Target, the crossover junction endodeoxyribonuclease RusA from Mitsuokella: MTKELFITIPVPITENHAFFYRKGMKILNKRGKEWMKNAEDSMRVAMEEQGWQTVNNEKVIVELWHYWPDKRVRDCSNSLKLLCDSIQNAGIVNNDRWLLCRQQDFSVDRENPRLEMRIRRFNNE

Starting nanobody, numbered sequentially along the chain: QVQLQESGGGLVQAGGSLRLSCAASGSKVRFNDMGWYRQAPGKQRELVAAIFLSKITFYANSVKGRFTISRDNAANTVYLQMNSLKPEDTAVYYCNVQQIYGYVPFPLYWGQGTQVTVSS

This is the structural model for those sequences.
């Protein structure tokens, strides 16, 4: 049983780049589906290997270090919804309302763009 | 495809030190997360320390201040310096690495383990 979860996932895309609209419905596009599948699969593997059990109705801290592929202006908040949905879908928490996402730092890594995350229960700190 | 070799285990008296190494090999492979886990007889495997590609580190509470994880990215090698060893640290120690893979998921690989035994 682990108290912390350490995961690296593909660098997130923004909500605007993950969806399109058709007949007034917000639909996850191919790029968004691909990112979510890859992120969620990585999370499920990490949960299994590190012994993380779903946290139900308790605060969970998600510390974030972004490594962007270039120096373009990016706002990490624009991708947070998709990330939090993925964290819930993978089963790290039962509901993403309990997530306390905390941007720690960001930088550029052109060779390996990624998001490094440390996830832990709020009350165990 | 990816092969991991732990080394540096052995028998040591309480209060002593050991340095574990885990070299990862494979054609043109790179790694994100690296870490050390341990499993004592009759117990579940537990995380000891982890280190990101960025070299940000994390430690189990039971080893904070005594163990130091580090990595050499050019050599694809992760290390665990273990100081002030206690009999409770006796376990098989496994390294674990997350491969950087183009399409994902990011695969995890485990070493075969190295025994650490701390006598009282």
């Amino acid at each position: 049983m682990t108290k912390e979860l350490f995961i690296t996932i593909p660098v997130p895309i923004t909500e605007n780049h993950a969806f399109f609209y058709r007949k007034g419905m917000k639909i996850l596009n191919k790029r968004g589906k691909e990112w979510m599948k890859n992120a969620e699969d990585s999370m499920r593997v990490a949960m299994e290997e590190q012994g993380w059990q779903t946290v139900n109705n308790e605060k969970v801290i998600v510390e974030l270090w972004h490594y962007w592929p270039d120096k373009r202006v990016r706002d990490c908040s624009n991708s947070l919804k998709l990330l939090c949905d993925s964290i819930q879908n993978a089963g790290i928490v039962n509901n993403d309302r309990w997530l306390l996402c905390r941007q720690q730092d960001f930088s550029v890594d052109r060779e390996n763009p990624r998001l490094e995350m440390r996830i832990r229960r709020f009350n165990n700190e | 495809q990816v092969q991991l070799q732990e080394s540096g285990g052995g028998l040591v008296q309480a209060g002593g030190s050991l340095r574990l190494s885990c070299a990862a090999s494979g054609s043109k492979v790179r790694f994100n997360d690296m870490g050390w886990y341990r499993q004592a007889p009759g117990k579940q495997r537990e995380l000891v320390a982890a280190i990101f590609l960025s070299k940000i580190t994390f430690y189990a509470n039971s080893v904070k201040g005594r163990f130091t994880i580090s990595r050499d990215n050019a050599a694809n090698t992760v290390y665990l310096q273990m100081n002030s060893l206690k009999p409770e640290d006796t376990a098989v120690y496994y390294c674990n690495v997350q491969q950087i893979y183009g399409y994902v998921p990011f695969p995890l690989y485990w070493g075969q383990g190295t025994q650490v035994t701390v006598s009282s």

All structures and effects described here are computed predictions, and none has been confirmed by experiment.

## Step 1: I56T

The I56T variant shows much poorer predicted binding than the starting nanobody, which remains the current lead. In CDR2, I56 rests against the target's W65, whereas threonine finds no consistent partner. The shorter, more polar side chain probably covers the tryptophan ring less well.

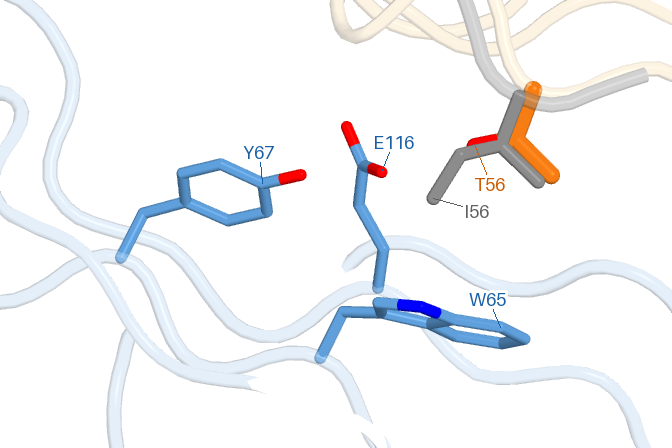
I56T near target W65, Y67 and E116, with the old side chain in gray, the new one in orange and target residues in blue. The close-ups each come from a single predicted structure, whose polar contacts are dashed; the text counts only contacts that most of the models share.

## Step 2: D33R

D33R deserves a look because it is predicted to impair binding severely. D33, in CDR1, hydrogen-bonds to both the backbone and the side chain of T8 on a target strand. With arginine, the nanobody cannot be placed reliably. A long, positive hydrogen-bond donor seems a poor substitute for a compact acceptor here.

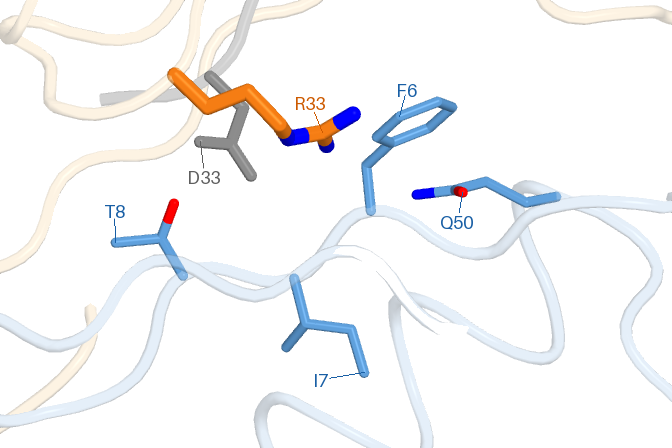
D33R beside target F6, I7, T8 and Q50.

## Step 3: L53W

Predicted binding under L53W is greatly impaired. The CDR2 leucine lies against target N112 and R114, and the tryptophan variant has no dependable binding position. The large, rigid ring may not fit the space that leucine fills.

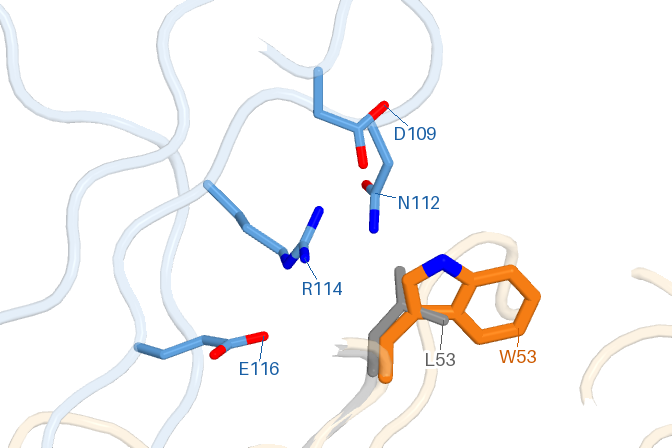
L53W, overlaid on the earlier design's pose, near target N112, R114 and E116.

## Step 4: Y103N

Under Y103N, the interface is expected to become neither stronger nor weaker, so the lead stands. Y103 in CDR3 only grazes target N38, and asparagine brushes P10 and N38, suggesting that the ring contributes little. A salt bridge from framework R45 to target E49 also disappears without evident cost.

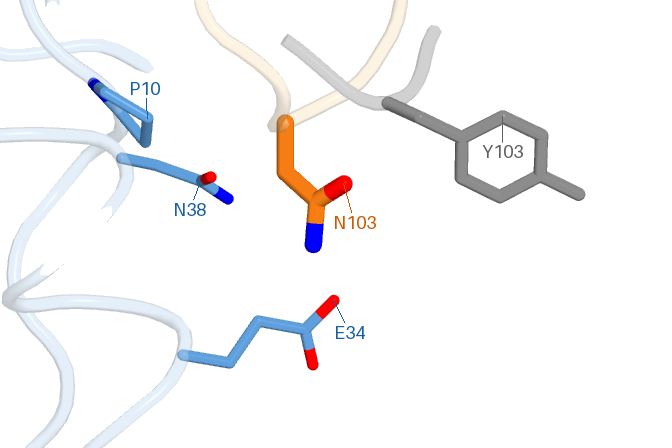
Y103N near target P10, E34 and N38, with the old binder overlaid on the new pose.

## Step 5: V29T and F58N

The variant with V29T and F58N shows better predicted binding and becomes the current lead. Position 29 in CDR1 has no regular target partner before or after. In CDR2, F58 contacts target F6, W65 and R118, while N58 keeps only F6.

Other contacts shift: the binder's L47 moves from target F6 to Q50, its I56 picks up F6, and its Y37 meets target E49 as its L108 leaves that residue. A smaller residue at 58 may let the nanobody settle differently, but neither replacement is tested alone.

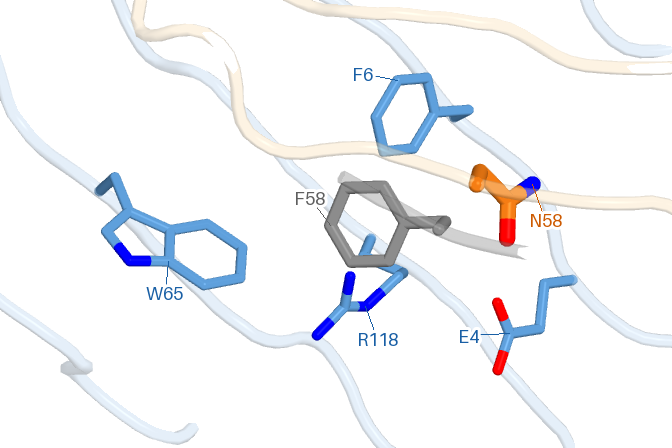
F58N beside target E4, F6, W65 and R118.

## Step 6: S54Y and T57D

The pair S54Y and T57D is of interest because it sharply weakens predicted binding. In the lead's CDR2, S54 touches target Y67 and hydrogen-bonds to E116 through both side chain and backbone, while T57 makes a backbone hydrogen bond with target R118. The variant's placement is uncertain. Tyrosine may be too large for the serine's niche, although T57D could share the blame.

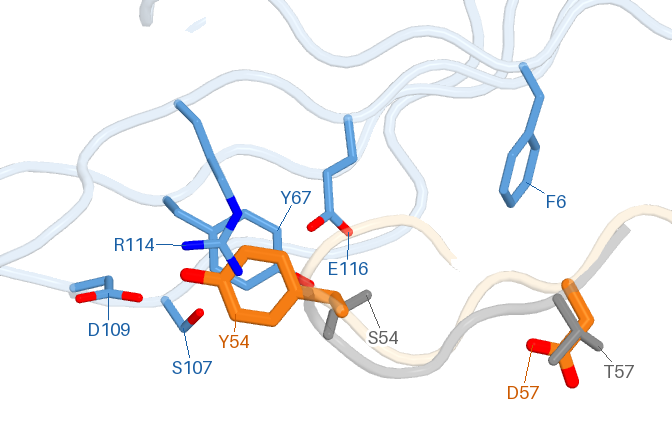
S54Y and T57D, overlaid on the earlier design's pose, near target F6, Y67, R114 and E116.

## Step 7: N32H, D33H and N58Y

With N32H, D33H and N58Y, modelled binding is heavily impaired. In CDR1, H32 preserves the asparagine's contact with target T8, but H33 loses both hydrogen bonds to T8 and only skims F6 and Q50. Y58 reaches target E4 as well as F6, while the binder's I56 loses F6. The missing aspartate bonds are a likely cause, in line with step 2, though the three effects cannot be separated.

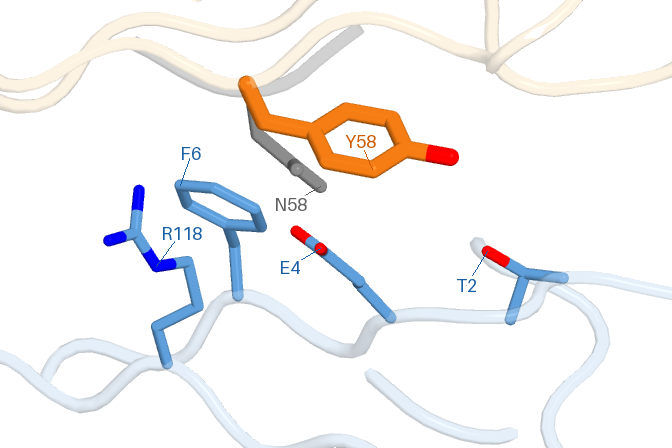
N58Y beside target T2, E4, F6 and R118.

## Step 8: F52N and I56M

Under F52N and I56M, the interface is predicted to become far weaker. F52 in CDR2 sits against target F6, I7, E116 and M117, and I56 covers F6 and W65. No trustworthy complex emerges for the variant. Together, the replacements probably dismantle a largely hydrophobic cluster on the target's strands.

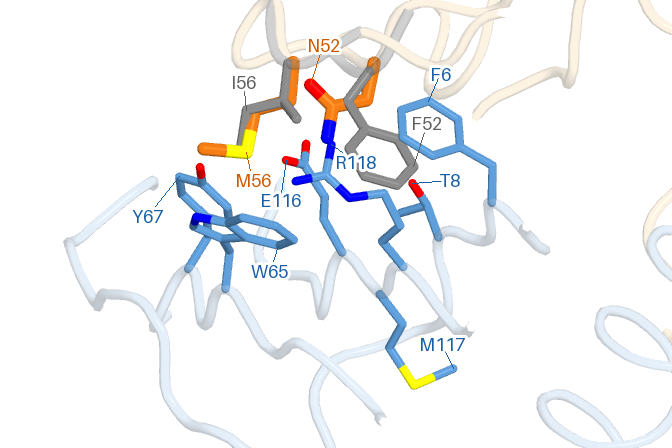
F52N and I56M, overlaid on the earlier design's pose, near target F6, W65, E116 and M117.

## Step 9: I51L, L53D and N58V

The variant carrying I51L, L53D and N58V shows much poorer computed binding. In the lead's CDR2, I51 grazes target F6, N58 rests on it, and L53 meets N112 and R114. The variant has no well-defined position on the target. Aspartate at 53 removes nonpolar surface and may be repelled by nearby target E116, but the other replacements may also contribute.

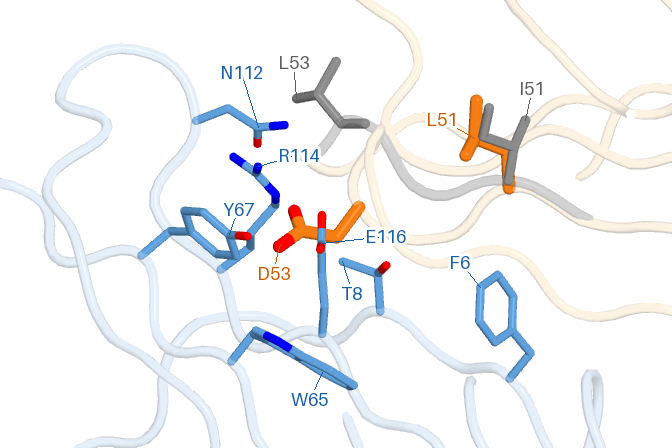
L53D and I51L, overlaid on the earlier design's pose, near target F6, N112, R114 and E116.

## Step 10: N32S and V104F

The combination of N32S and V104F is notable because it leaves predicted binding about where it was, and it is not carried forward. Serine retains contact with target T8, and phenylalanine in CDR3 meets target N38 just as valine does. The binder's L108 trades target V45 for E49. The larger ring finds no new partner, which may explain the lack of gain.

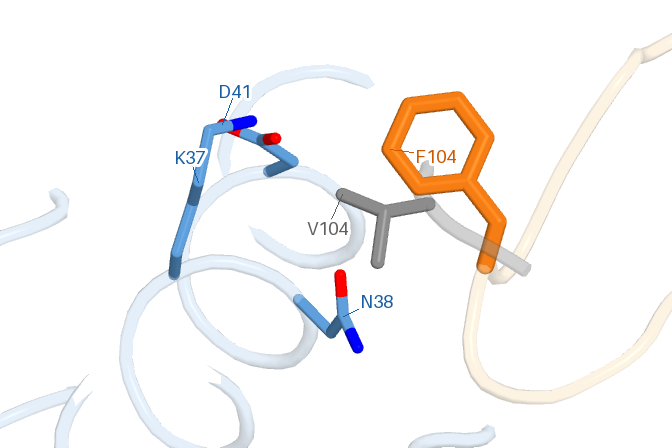
V104F beside target K37, N38 and D41.

## Step 11: Y103L

Predicted binding under Y103L is preserved, and the lead is unchanged. Y103 here makes a backbone hydrogen bond with target N38, whereas leucine has no lasting contact. As in step 4, the tyrosine appears dispensable.

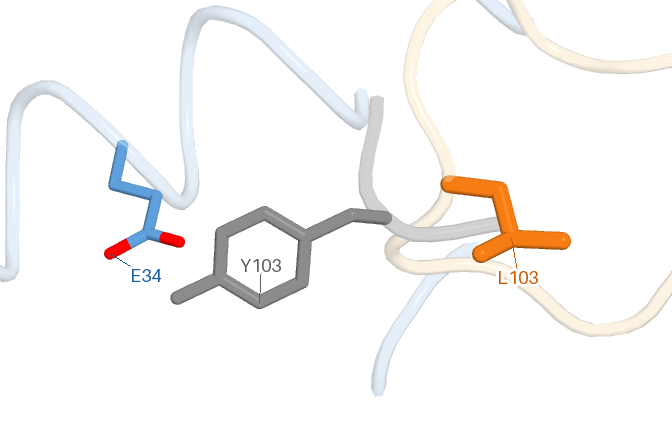
Y103L near target E34.

## Step 12: L108H

Under L108H, the interface is expected to become stronger, and this variant becomes the current lead. L108 in CDR3 contacts V45 on a target helix. Histidine keeps that contact, lies against E49 as well and hydrogen-bonds to it. A ring with a polar nitrogen seems well suited to a spot where a nonpolar residue adjoins an acidic one. The gain comes despite the binder's I100 losing target N112.

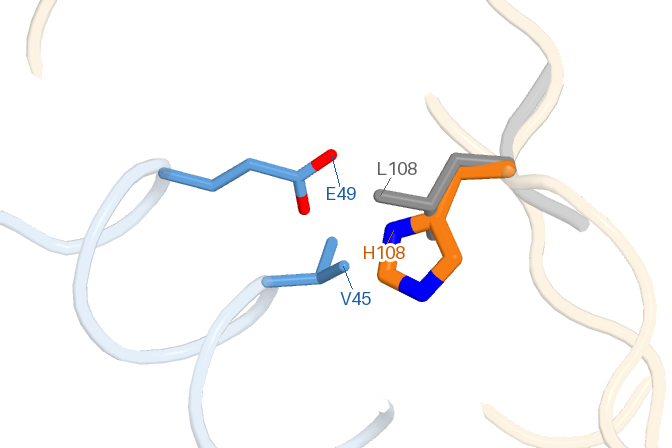
L108H beside target V45 and E49.

## Step 13: T57Y

The T57Y variant shows poorer predicted binding and is set aside. T57 only brushes target F6 and R118, and tyrosine engages nothing consistently. The binder's N58 gains a hydrogen bond to target E4, but its Y37, L47 and L53 lose target E49, Q50 and N112, respectively. The cost therefore seems indirect, perhaps arising from a shift in how the nanobody sits.

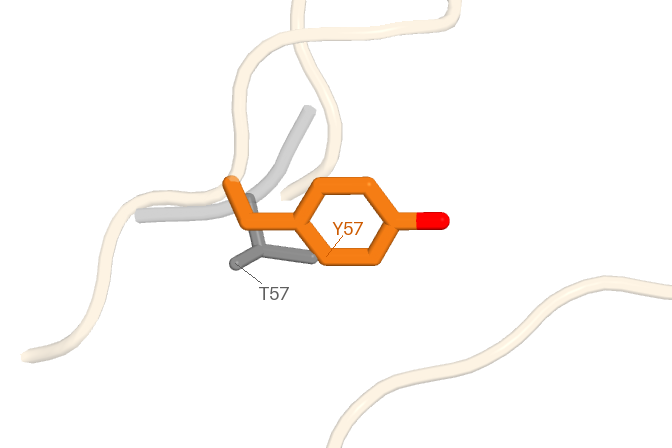
T57Y, with the old binder overlaid on the new pose and no target residue close enough to draw.

## Step 14: F52M and G102W

F52M with G102W merits attention because it impairs predicted binding. Methionine keeps target F6, I7 and E116 but loses M117. In CDR3, W102 reaches target P69 and P113, where glycine has no regular partner. The binder's A50 and L47 also lose target F6 and Q50, respectively. The new tryptophan contacts may fail to offset looser packing around F6, though neither replacement is isolated.

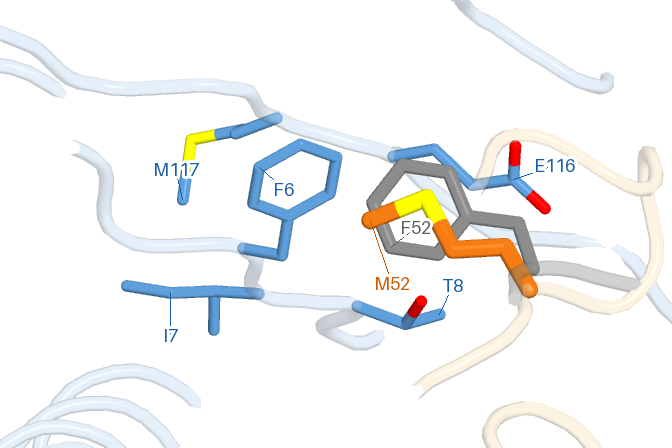
F52M beside target F6, I7, T8, E116 and M117.

## Step 15: R30P and D33K

Modelled binding under R30P and D33K is severely impaired. In CDR1, R30 forms a salt bridge with target E111, while proline merely skirts N112. K33 hydrogen-bonds to the backbone of target F6 in place of the aspartate's two bonds to T8. Either loss could matter, but every variant lacking D33 fares much worse than its lead.

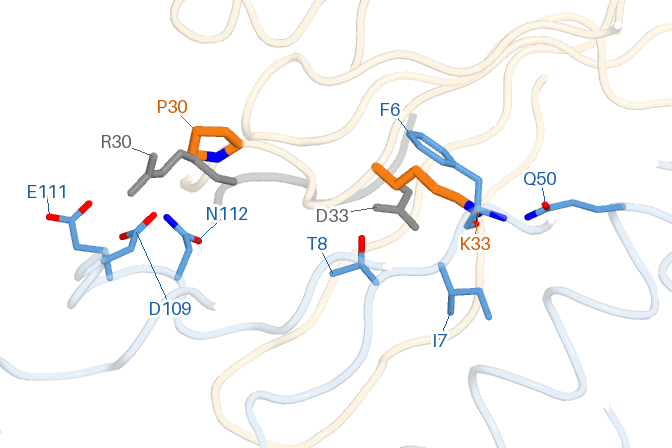
D33K and R30P near target F6, T8, E111 and N112.

## Step 16: V104F

Under V104F alone, the predicted interface becomes neither stronger nor weaker, so valine stays. Valine makes only a glancing contact with target N38, whereas phenylalanine now lies along T8, I9 and P10. The contacts do not explain why this added packing brings no gain.

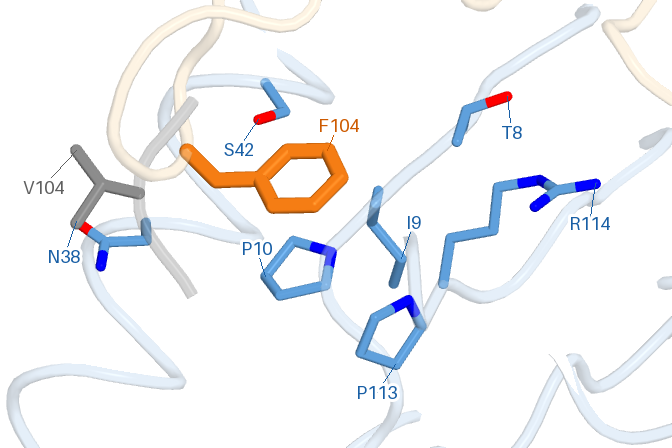
V104F beside target T8, I9, P10 and N38.

## Step 17: Y103E, V104F and P105A

The variant combining Y103E, V104F and P105A shows better predicted binding and becomes the current lead. E103 gives up the tyrosine's contacts with target P10, V11 and N38 for a salt bridge with target R31. F104 now nestles among target P10, I13, R31, E34, W35 and N38, while A105 touches N38 more lightly than proline does. The binder also gains hydrogen bonds from R30 to target N112 and from N96 to target E49, and its I100 regains N112.

Since V104F alone is neutral, the gain appears to need one or both neighboring replacements. Removing the proline may free the loop to seat the ring, and the salt bridge may hold it there.

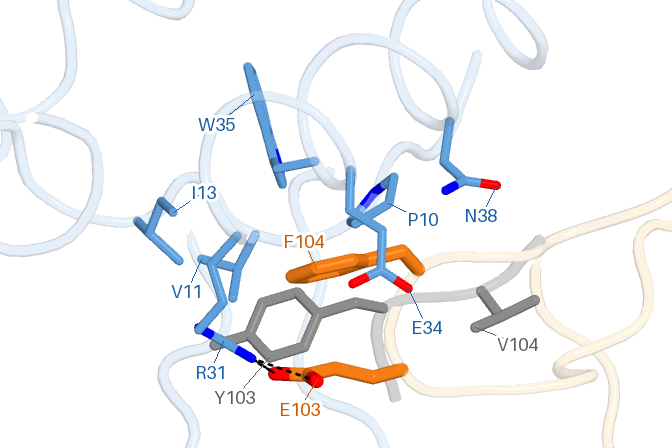
V104F and Y103E near target P10, I13, R31, E34, W35 and N38.

## Step 18: F52P

F52P is instructive because it is predicted to weaken binding drastically. F52 lies against target F6, I7, E116 and M117, and the proline variant cannot be positioned with any certainty. Proline removes the aromatic ring and constrains the backbone, probably disrupting the CDR2 cluster.

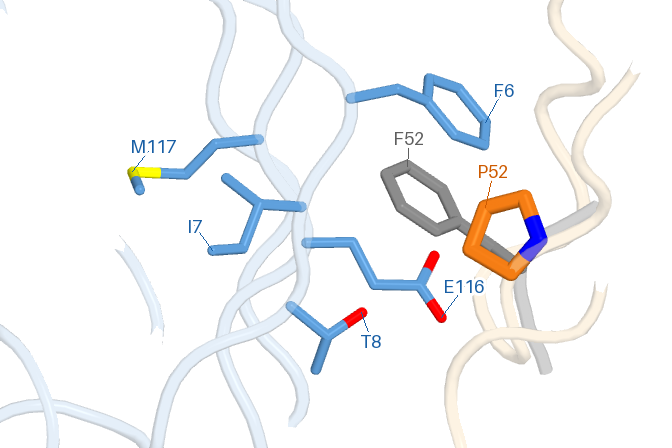
F52P, overlaid on the earlier design's pose, near target F6, I7, E116 and M117.

## What the target favors

The best design comes from step 17 and carries V29T, F58N, Y103E, V104F, P105A and L108H. Its interface is modelled with confidence, and its predicted binding is far better than that of the start.

Final sequence: QVQLQESGGGLVQAGGSLRLSCAASGSKTRFNDMGWYRQAPGKQRELVAAIFLSKITNYANSVKGRFTISRDNAANTVYLQMNSLKPEDTAVYYCNVQQIYGEFAFPHYWGQGTQVTVSS

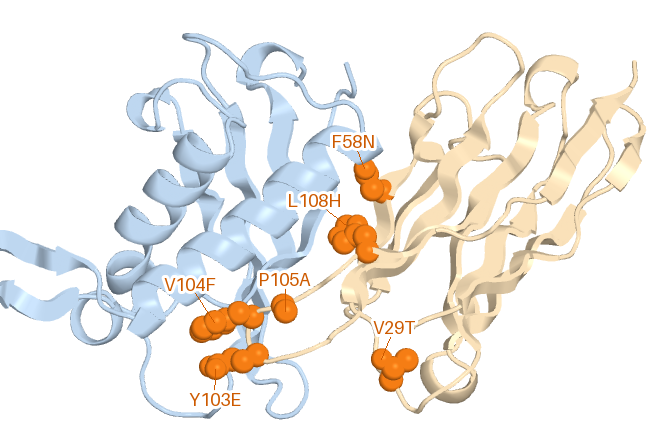
The whole final complex, with the target in pale blue, the binder in pale orange and side chains that differ from the start as orange spheres.

The predictions favor a binder that holds the target's strands with well-fitted side chains. This means an aromatic F52 and a branched, nonpolar I56 around target F6, W65 and M117, and a compact acceptor, D33, at target T8. Binder L53 suits target N112 and R114, and the small, polar S54 suits E116. Asparagine serves at binder position 58, although its benefit is seen only alongside V29T.

On the target's helices, the predictions favor a hydrogen-bonding ring, H108, at V45 and E49. They also favor an acidic E103 facing target R31 and an aromatic F104 near target P10, I13 and W35, taken together with A105.

The changes to avoid, according to the predictions, are replacing D33 or F52, shortening I56, and adding a bulky ring at binder position 53 or 57. Variants that enlarge S54 or remove R30 also fare poorly, though only combined replacements test them. Extra contacts alone do not guarantee better predicted binding.